Substitutions in a minibinder designed against AlkB

The binder covered a surface of the alpha-ketoglutarate-dependent dioxygenase AlkB from Pseudomonadota that consisted mostly of loops, with a few strand residues, and mixed basic, polar and nonpolar side chains.

Target sequence: MTGDLFADIEPGQSWREELAAGAVVLRRYALPWDEALFAALGVLTDKAPFRHMVTPGGFDMSVAMSNCGRLGWVTDRSGYRYDTHDPQTGLPWPAMPTAFVEMARSAADAAGFSGFAPDACLINRYAPGAKLSLHQDKDELDLAAPIVSVSLGVPATFLFGGCQRADKCARVPLAHGDVVVWGGPARLRYHGVLPIKAAHHPATGSHRINLTFRKVR

Starting design, an 88-residue helical minibinder: QEPDLDDMDWEIFDFLYLVYAKKIRKQQGIDSDDDEEAFEDELEDKFIDDLLDNPEFREFIKEIFNEKFDLDFEEFLRYVRAERDERR

Folding the sequences together gives this model.
Amino acid sequence: MTGDLFADIEPGQSWREELAAGAVVLRRYALPWDEALFAALGVLTDKAPFRHMVTPGGFDMSVAMSNCGRLGWVTDRSGYRYDTHDPQTGLPWPAMPTAFVEMARSAADAAGFSGFAPDACLINRYAPGAKLSLHQDKDELDLAAPIVSVSLGVPATFLFGGCQRADKCARVPLAHGDVVVWGGPARLRYHGVLPIKAAHHPATGSHRINLTFRKVR
Amino acid sequence: QEPDLDDMDWEIFDFLYLVYAKKIRKQQGIDSDDDEEAFEDELEDKFIDDLLDNPEFREFIKEIFNEKFDLDFEEFLRYVRAERDERR
Repeated sequence: MTGDLFADIEPGQSWREELAAGAVVLRRYALPWDEALFAALGVLTDKAPFRHMVTPGGFDMSVAMSNCGRLGWVTDRSGYRYDTHDPQTGLPWPAMPTAFVEMARSAADAAGFSGFAPDACLINRYAPGAKLSLHQDKDELDLAAPIVSVSLGVPATFLFGGCQRADKCARVPLAHGDVVVWGGPARLRYHGVLPIKAAHHPATGSHRINLTFRKVR
Repeated sequence: QEPDLDDMDWEIFDFLYLVYAKKIRKQQGIDSDDDEEAFEDELEDKFIDDLLDNPEFREFIKEIFNEKFDLDFEEFLRYVRAERDERR
């Protein structure tokens, strides 16, 4: 990689790994946004604190969650849904920060999906042992839009499967700054996160933070 | 329009699967509490078969299920049966 005299931090440090047609990992891609992302997260979580939601089956999710943007993903005993309001605070979700929109659009563009305009960002916090079961993101109206998934903090193993639940999954190590983008023929692939191991990151302590950007409507 | 209530709660499934996988590792002499390693053993088909076909194991899981969840265990088993049928 050539040294980019106009870049602050990343000459030669970001690269692309293909997972499948329509799905890539952009390694270390979010690092240039690092300070802006964490500053924004502080403001967002003051307004809509992390909470452990309950699945329709009554399971307390191990991942703590919040949202920003016009729509937020929520779950409770009545089901899974996108909602304009945080049911915990009764207020609209906080607006999606400019840095989030710019980073998500940039990552989608780098992965070959131009014009990505997310209206939802699910913010996940994983403590040691937290996991997210294999699932599809299929509740969005425009399936031509990709999913952009940003990893911050301690590492995790991301499962990336096929379009049917029984399909074999690739095990994808994700570290701080890695971005996964999937769309097109991969848009409906199953994915999840194995229980994270105890680890430490200077910015997040023992936690992993994930930002999942979607165009819902 | 009918409500779509028929999907398995995979968070519940995976919680119970982890219990199973750790039990199998202990029986094999593996002294590890690493949850990620237990998931990596890829024992889902065996867990499903044992849950549906082994009454002793089913009762063990039923006790855990009833203690942790306010749900009908037989209804959960119907989802597990549907899942096995789909995999076969």

All structures were computed, and every statement about binding came from a prediction of the interface, not from measurement. Each mutant was compared with the parent, meaning the best design up to that point.

1. Asp9Gln/Asp53Glu made the modelled interface deteriorate sharply, and the binder could not be placed reliably. In the parent, binder loop residue Asp9 hydrogen-bonded to target Thr55 and the backbone of Gly57, whereas Asp53 in helix 3 had no stable contact. The longer, neutral glutamine may have fitted that site poorly, although the substitutions were not tested separately.

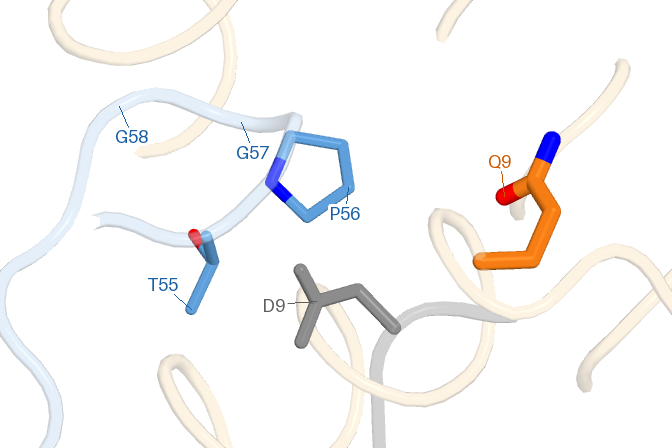
Asp9Gln, with the old side chain in gray, the new one in orange and target Thr55, Pro56, Gly57 and Gly58 in blue. Here and below, any dashes link polar atoms that lie close in one sampled model; some don't hold up in repeat predictions, and the text doesn't count them.

2. With Glu11His/Glu40Ser, the modelled interface deteriorated greatly, leaving no dependable pose. Glu11 in binder helix 1 had lain against target Thr55, Phe59 and Met61, formed a salt bridge with Lys131 and hydrogen-bonded to the side chain and backbone of Ser133. Histidine, lacking the negative charge, probably could not sustain this network. Serine also shortened binder loop residue 40, which had touched target Arg171.

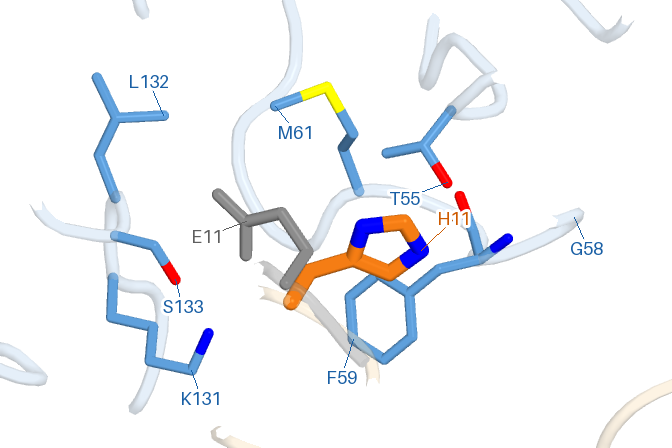
Glu11His overlaid on the parent pose, near target Phe59, Lys131 and Ser133.

3. Glu11Trp/Glu42Gln produced a large deterioration of the modelled interface, and its geometry became uncertain. Both replaced glutamates had formed salt bridges, Glu11 with target Lys131 and Glu42, in helix 3, with target Arg171. Neither replacement was charged, and the bulky indole may also have crowded the target loops.

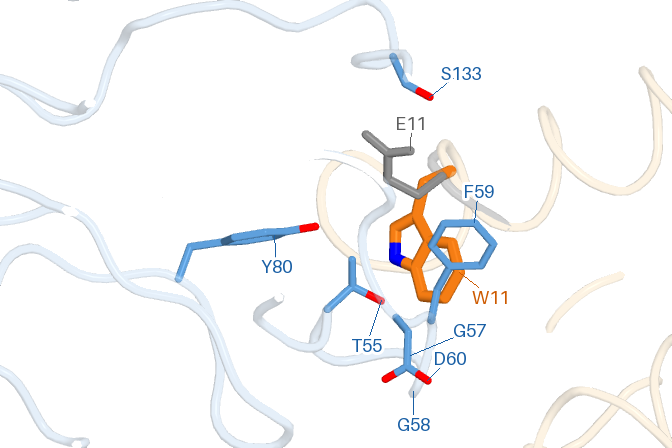
Glu11Trp overlaid on the parent pose, near target Thr55, Phe59, Tyr80 and Ser133.

4. For Glu36Asp/Leu71Ala, the modelled interface deteriorated. Glu36 in binder helix 2 had hydrogen-bonded to target Thr157 and rested against Leu194 and Lys197. The shorter aspartate still touched Leu194 and formed salt bridges with target Arg171 and Lys197, but lost the bond to Thr157. Binder Ala71, like the leucine, touched target Gly57, while binder Phe39 lost contact with target Pro195. Further new salt bridges, from binder Asp6 and Asp14 to target Lys138 and Arg165 respectively, did not compensate, suggesting that added charge pairs could not replace a close fit.

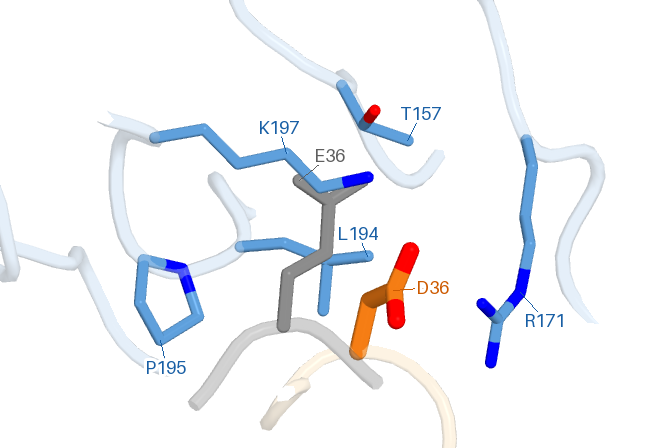
Glu36Asp beside target Thr157, Arg171, Leu194 and Lys197.

5. The Glu11Met/Glu36Asp mutant showed severe deterioration of the modelled interface and had no reliable placement. Methionine resembled binder Glu11 in length but offered no carboxylate to target Lys131 and Ser133, so packing alone was probably insufficient there. Shortening binder Glu36, the partner of target Thr157, may have contributed.

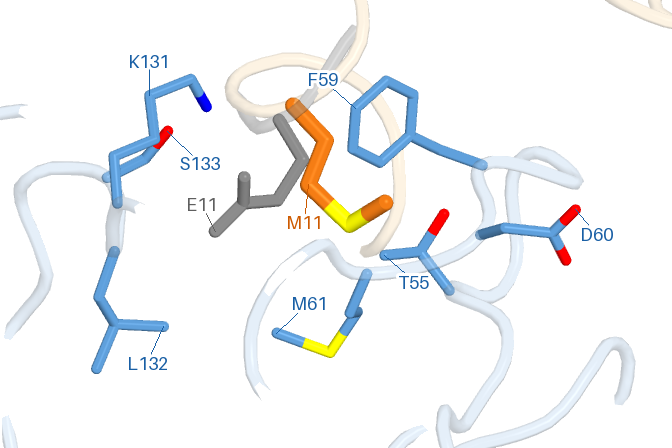
Glu11Met overlaid on the parent pose, near target Phe59, Met61, Lys131 and Ser133.

6. After Glu36Arg/Glu40Pro, the modelled interface deteriorated steeply, and new contacts could not be assigned. The binder glutamates had sat against target Lys197 and Arg171, respectively. Arginine may have been repelled by this basic patch, and proline may have distorted the binder loop after helix 2.

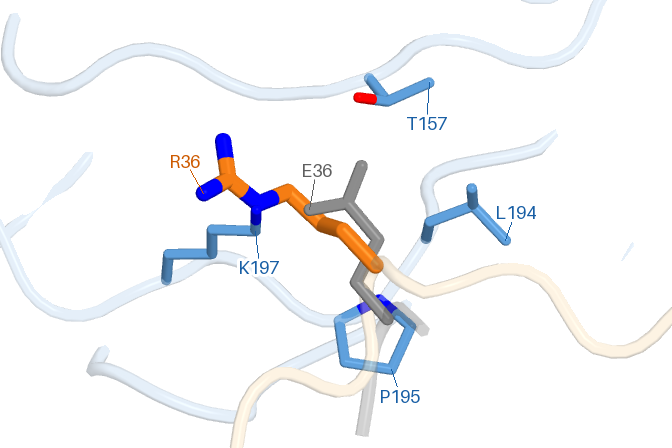
Glu36Arg overlaid on the parent pose, near target Thr157, Leu194, Pro195 and Lys197.

7. Glu11Asp/Asp35Ser led to a large deterioration, with no trustworthy model of the interface. Aspartate kept the charge of binder Glu11 but was a methylene shorter, perhaps too short to reach target Lys131 and Ser133 together. Replacing binder Asp35, which had leaned on target Pro195, could also have mattered.

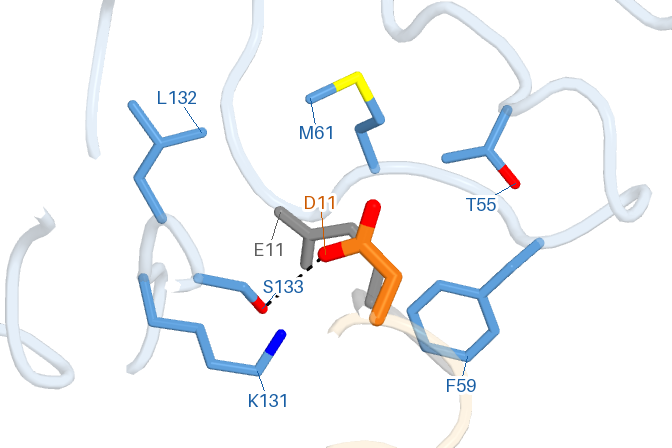
Glu11Asp beside target Thr55, Phe59, Lys131 and Ser133.

8. With Phe15Tyr/Phe69Ile, the modelled interface improved, and this mutant became the parent. Both binder phenylalanines, one in helix 1 and one in a loop, had packed against target Phe59, and both replacements did too. Binder Asp6 gained a salt bridge with target Lys138 and binder Asp14 met target Lys131, while binder Ile12 left target Gly57. An aromatic ring and a branched aliphatic side chain may have fitted better around Phe59, but neither substitution could be credited alone.

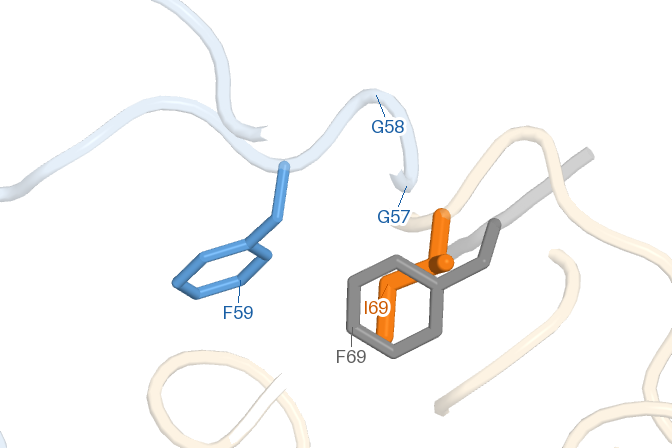
Phe69Ile beside target Gly57, Gly58 and Phe59.

9. Asp6Gln/Asp14Tyr caused the modelled interface to deteriorate greatly, leaving the binder's position unresolved. Glutamine removed the charge with which binder Asp6 had paired with target Lys138. Tyrosine put a large ring where binder Asp14 had touched target Lys131 and hydrogen-bonded to Ser133. Either change could have been responsible.

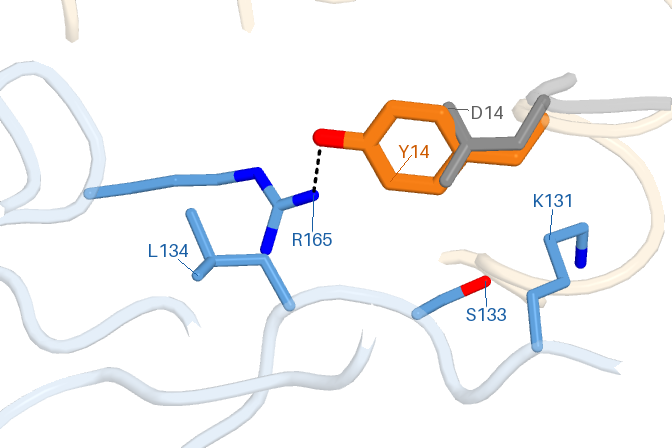
Asp14Tyr beside target Lys131, Ser133, Leu134 and Arg165.

10. In the Glu11Tyr/Ile12Tyr mutant, the modelled interface deteriorated sharply and no credible pose emerged. Binder Glu11 and Ile12 had both contacted target Phe59. Although tyrosine can stack with phenylalanine, adjacent rings may have been too bulky here, and neither could restore the salt bridge to target Lys131.

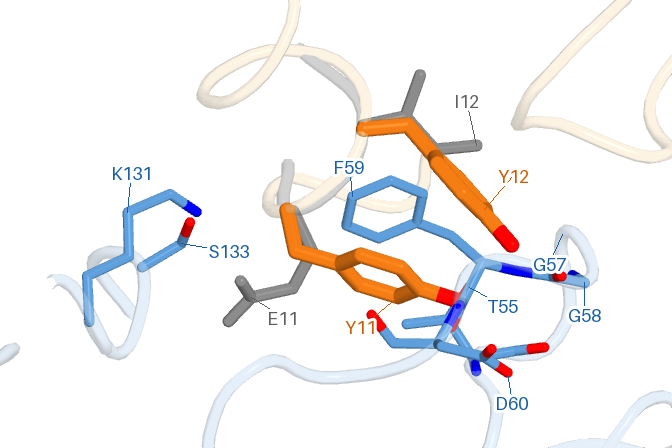
Glu11Tyr/Ile12Tyr overlaid on the parent pose, near target Gly57, Phe59, Lys131 and Ser133.

11. Glu11Gln/Asp14Gly brought a severe deterioration of the modelled interface, whose contacts became uncertain. Glutamine preserved the shape of binder Glu11 but not its charge, which pointed to a role for the salt bridge with target Lys131. However, glycine also removed the side chain by which binder Asp14 had met target Ser133, and may have destabilized helix 1.

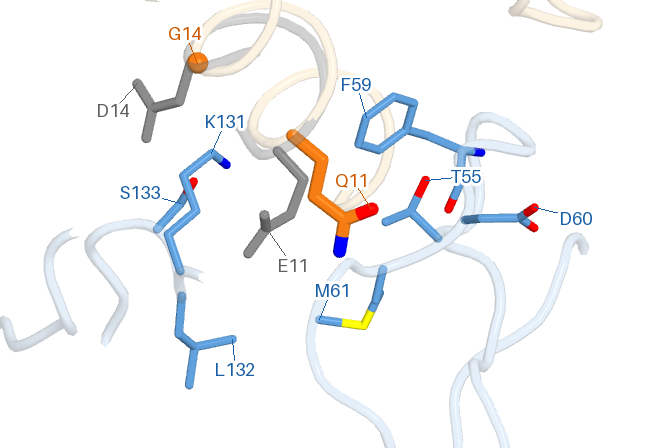
Glu11Gln/Asp14Gly overlaid on the parent pose, near target Thr55, Phe59, Lys131 and Ser133.

12. For Ile69Gln/Asp70Glu, the modelled interface deteriorated by a wide margin, with no dependable arrangement of the chains. Binder Ile69 had packed against target Phe59, and binder Asp70 had held target Arg77 through a salt bridge and a backbone hydrogen bond. Polar glutamine probably suited the aromatic surface less well, while the longer glutamate may have misplaced the retained charge.

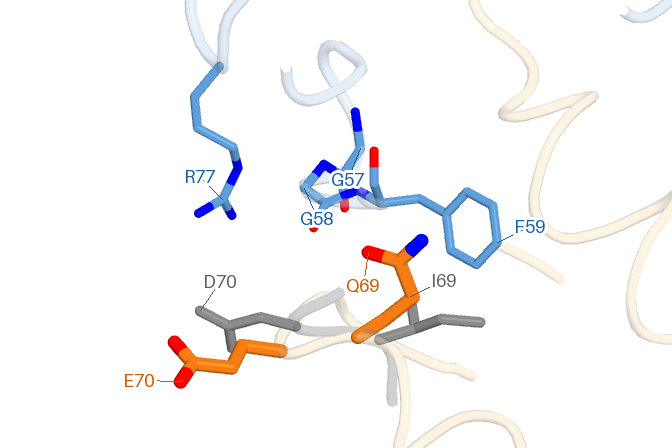
Ile69Gln/Asp70Glu overlaid on the parent pose, near target Gly57, Phe59 and Arg77.

13. Tyr17Leu/Glu44Ile improved the modelled interface greatly and was carried forward as the parent. Neither position, in binder helices 1 and 3 respectively, contacted the target consistently before or after, so direct contacts did not explain the gain. Elsewhere, binder Asp6 gained a hydrogen bond to target Tyr190, and target Lys131 gained a backbone hydrogen bond with binder Glu11 and packing from binder Leu18. A salt bridge between binder Asp34 and target Lys197 was lost. The aliphatic replacements may have altered packing within the binder and so seated helix 1 better.

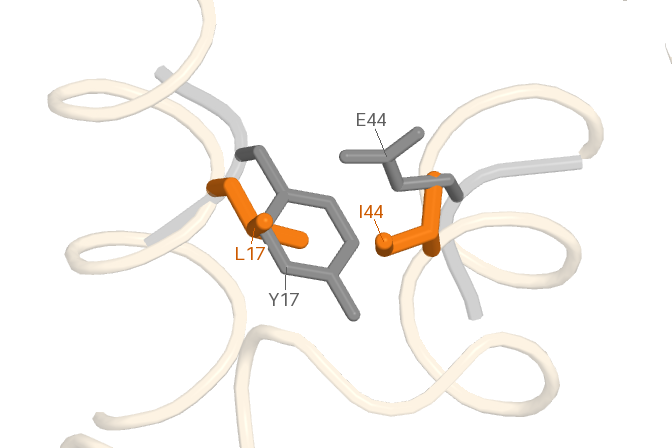
Tyr17Leu/Glu44Ile, with no target residue near enough to be drawn.

14. With Glu11Val/Asp14Arg, the modelled interface deteriorated steeply and the binder had no reliable position. Both binder acids had engaged target Lys131 and Ser133. Valine was short and lacked a polar group, and arginine probably brought a repulsive positive charge next to Lys131.

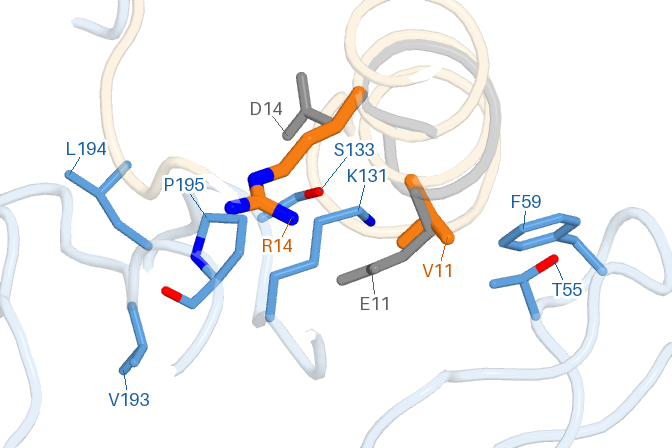
Glu11Val/Asp14Arg overlaid on the parent pose, near target Phe59, Lys131, Ser133 and Pro195.

15. The Asp9Pro/Asp14Thr mutant showed a large deterioration of the modelled interface, and no clear pose was found. Proline could not reproduce the hydrogen bond from binder Asp9 to target Thr55 and may have strained the entry to helix 1. Threonine could hydrogen-bond but, being neutral and beta-branched, may have replaced binder Asp14 poorly beside target Lys131 and Ser133.

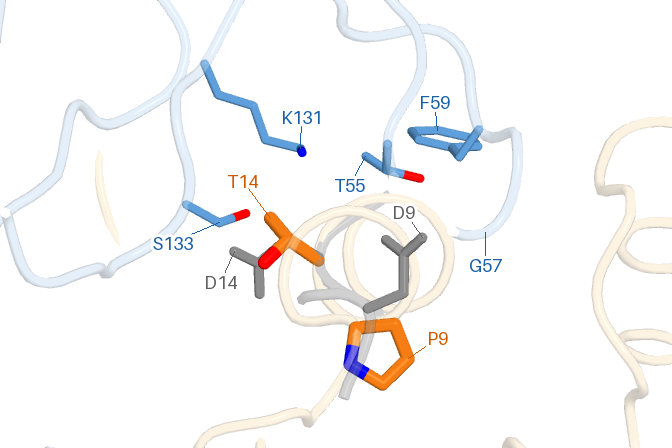
Asp9Pro/Asp14Thr beside target Thr55, Gly57, Lys131 and Ser133.

16. After Glu11Leu/Tyr15Trp, the modelled interface deteriorated severely, leaving the new contacts undetermined. Leucine could supply none of the polar side-chain bonds that binder Glu11 had made with target Lys131 and Ser133. Tryptophan may also have been too large for the place binder Tyr15 had occupied against target Phe59.

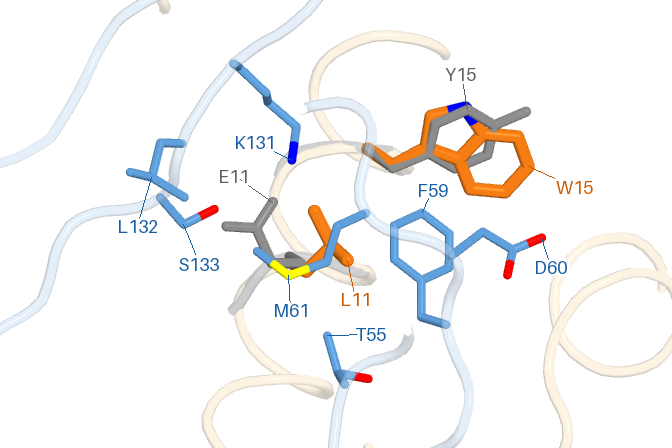
Glu11Leu/Tyr15Trp overlaid on the parent pose, near target Phe59, Met61, Lys131 and Ser133.

The best design overall was mutant 13, which carried Phe15Tyr/Tyr17Leu/Glu44Ile/Phe69Ile. Its interface was predicted with confidence and was much improved over that of the starting design.

Final sequence: QEPDLDDMDWEIFDYLLLVYAKKIRKQQGIDSDDDEEAFEDELIDKFIDDLLDNPEFREFIKEIFNEKIDLDFEEFLRYVRAERDERR

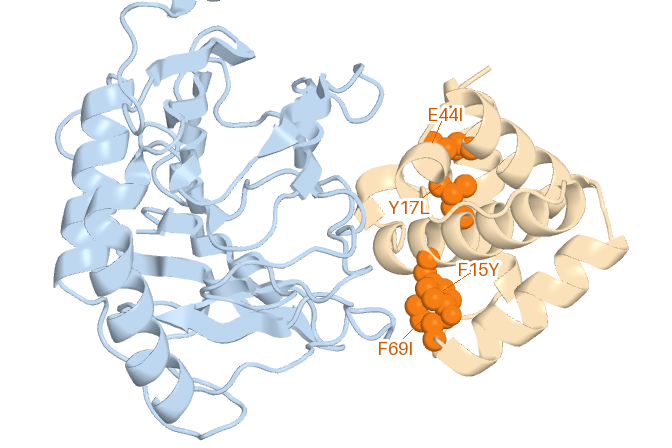
The final complex, with the target in pale blue, the binder in pale orange and side chains that differ from the start as orange spheres.

Overall, the predictions favored a binder that presented acidic side chains to the target's basic and hydroxyl groups. The strongest case was binder Glu11, whose length and charge appeared to suit target Lys131 and Ser133: every mutant replacing it fared far worse, although each carried a second substitution. The best model also paired binder Asp6 with target Lys138, Arg165 and Tyr190, Asp9 with target Thr55, Asp14 with target Ser133, Glu36 with target Thr157 and Arg171, Glu40 with target Arg171, and Asp70 with target Arg77.

The predictions also favored aliphatic or aromatic side chains around target Phe59, supplied by binder Ile12, Tyr15 and Ile69, and the combination of Leu17 and Ile44 away from the contact surface. Binder Phe39 and Leu18, which were never varied, covered the target's Leu194 and Pro195 patch. As far as paired substitutions could show, the changes to avoid were any replacement of binder Glu11, loss of the nearby aspartates, positive charge at binder positions 14 or 36, a polar residue at 69, and shorter side chains at 36 and 71 together.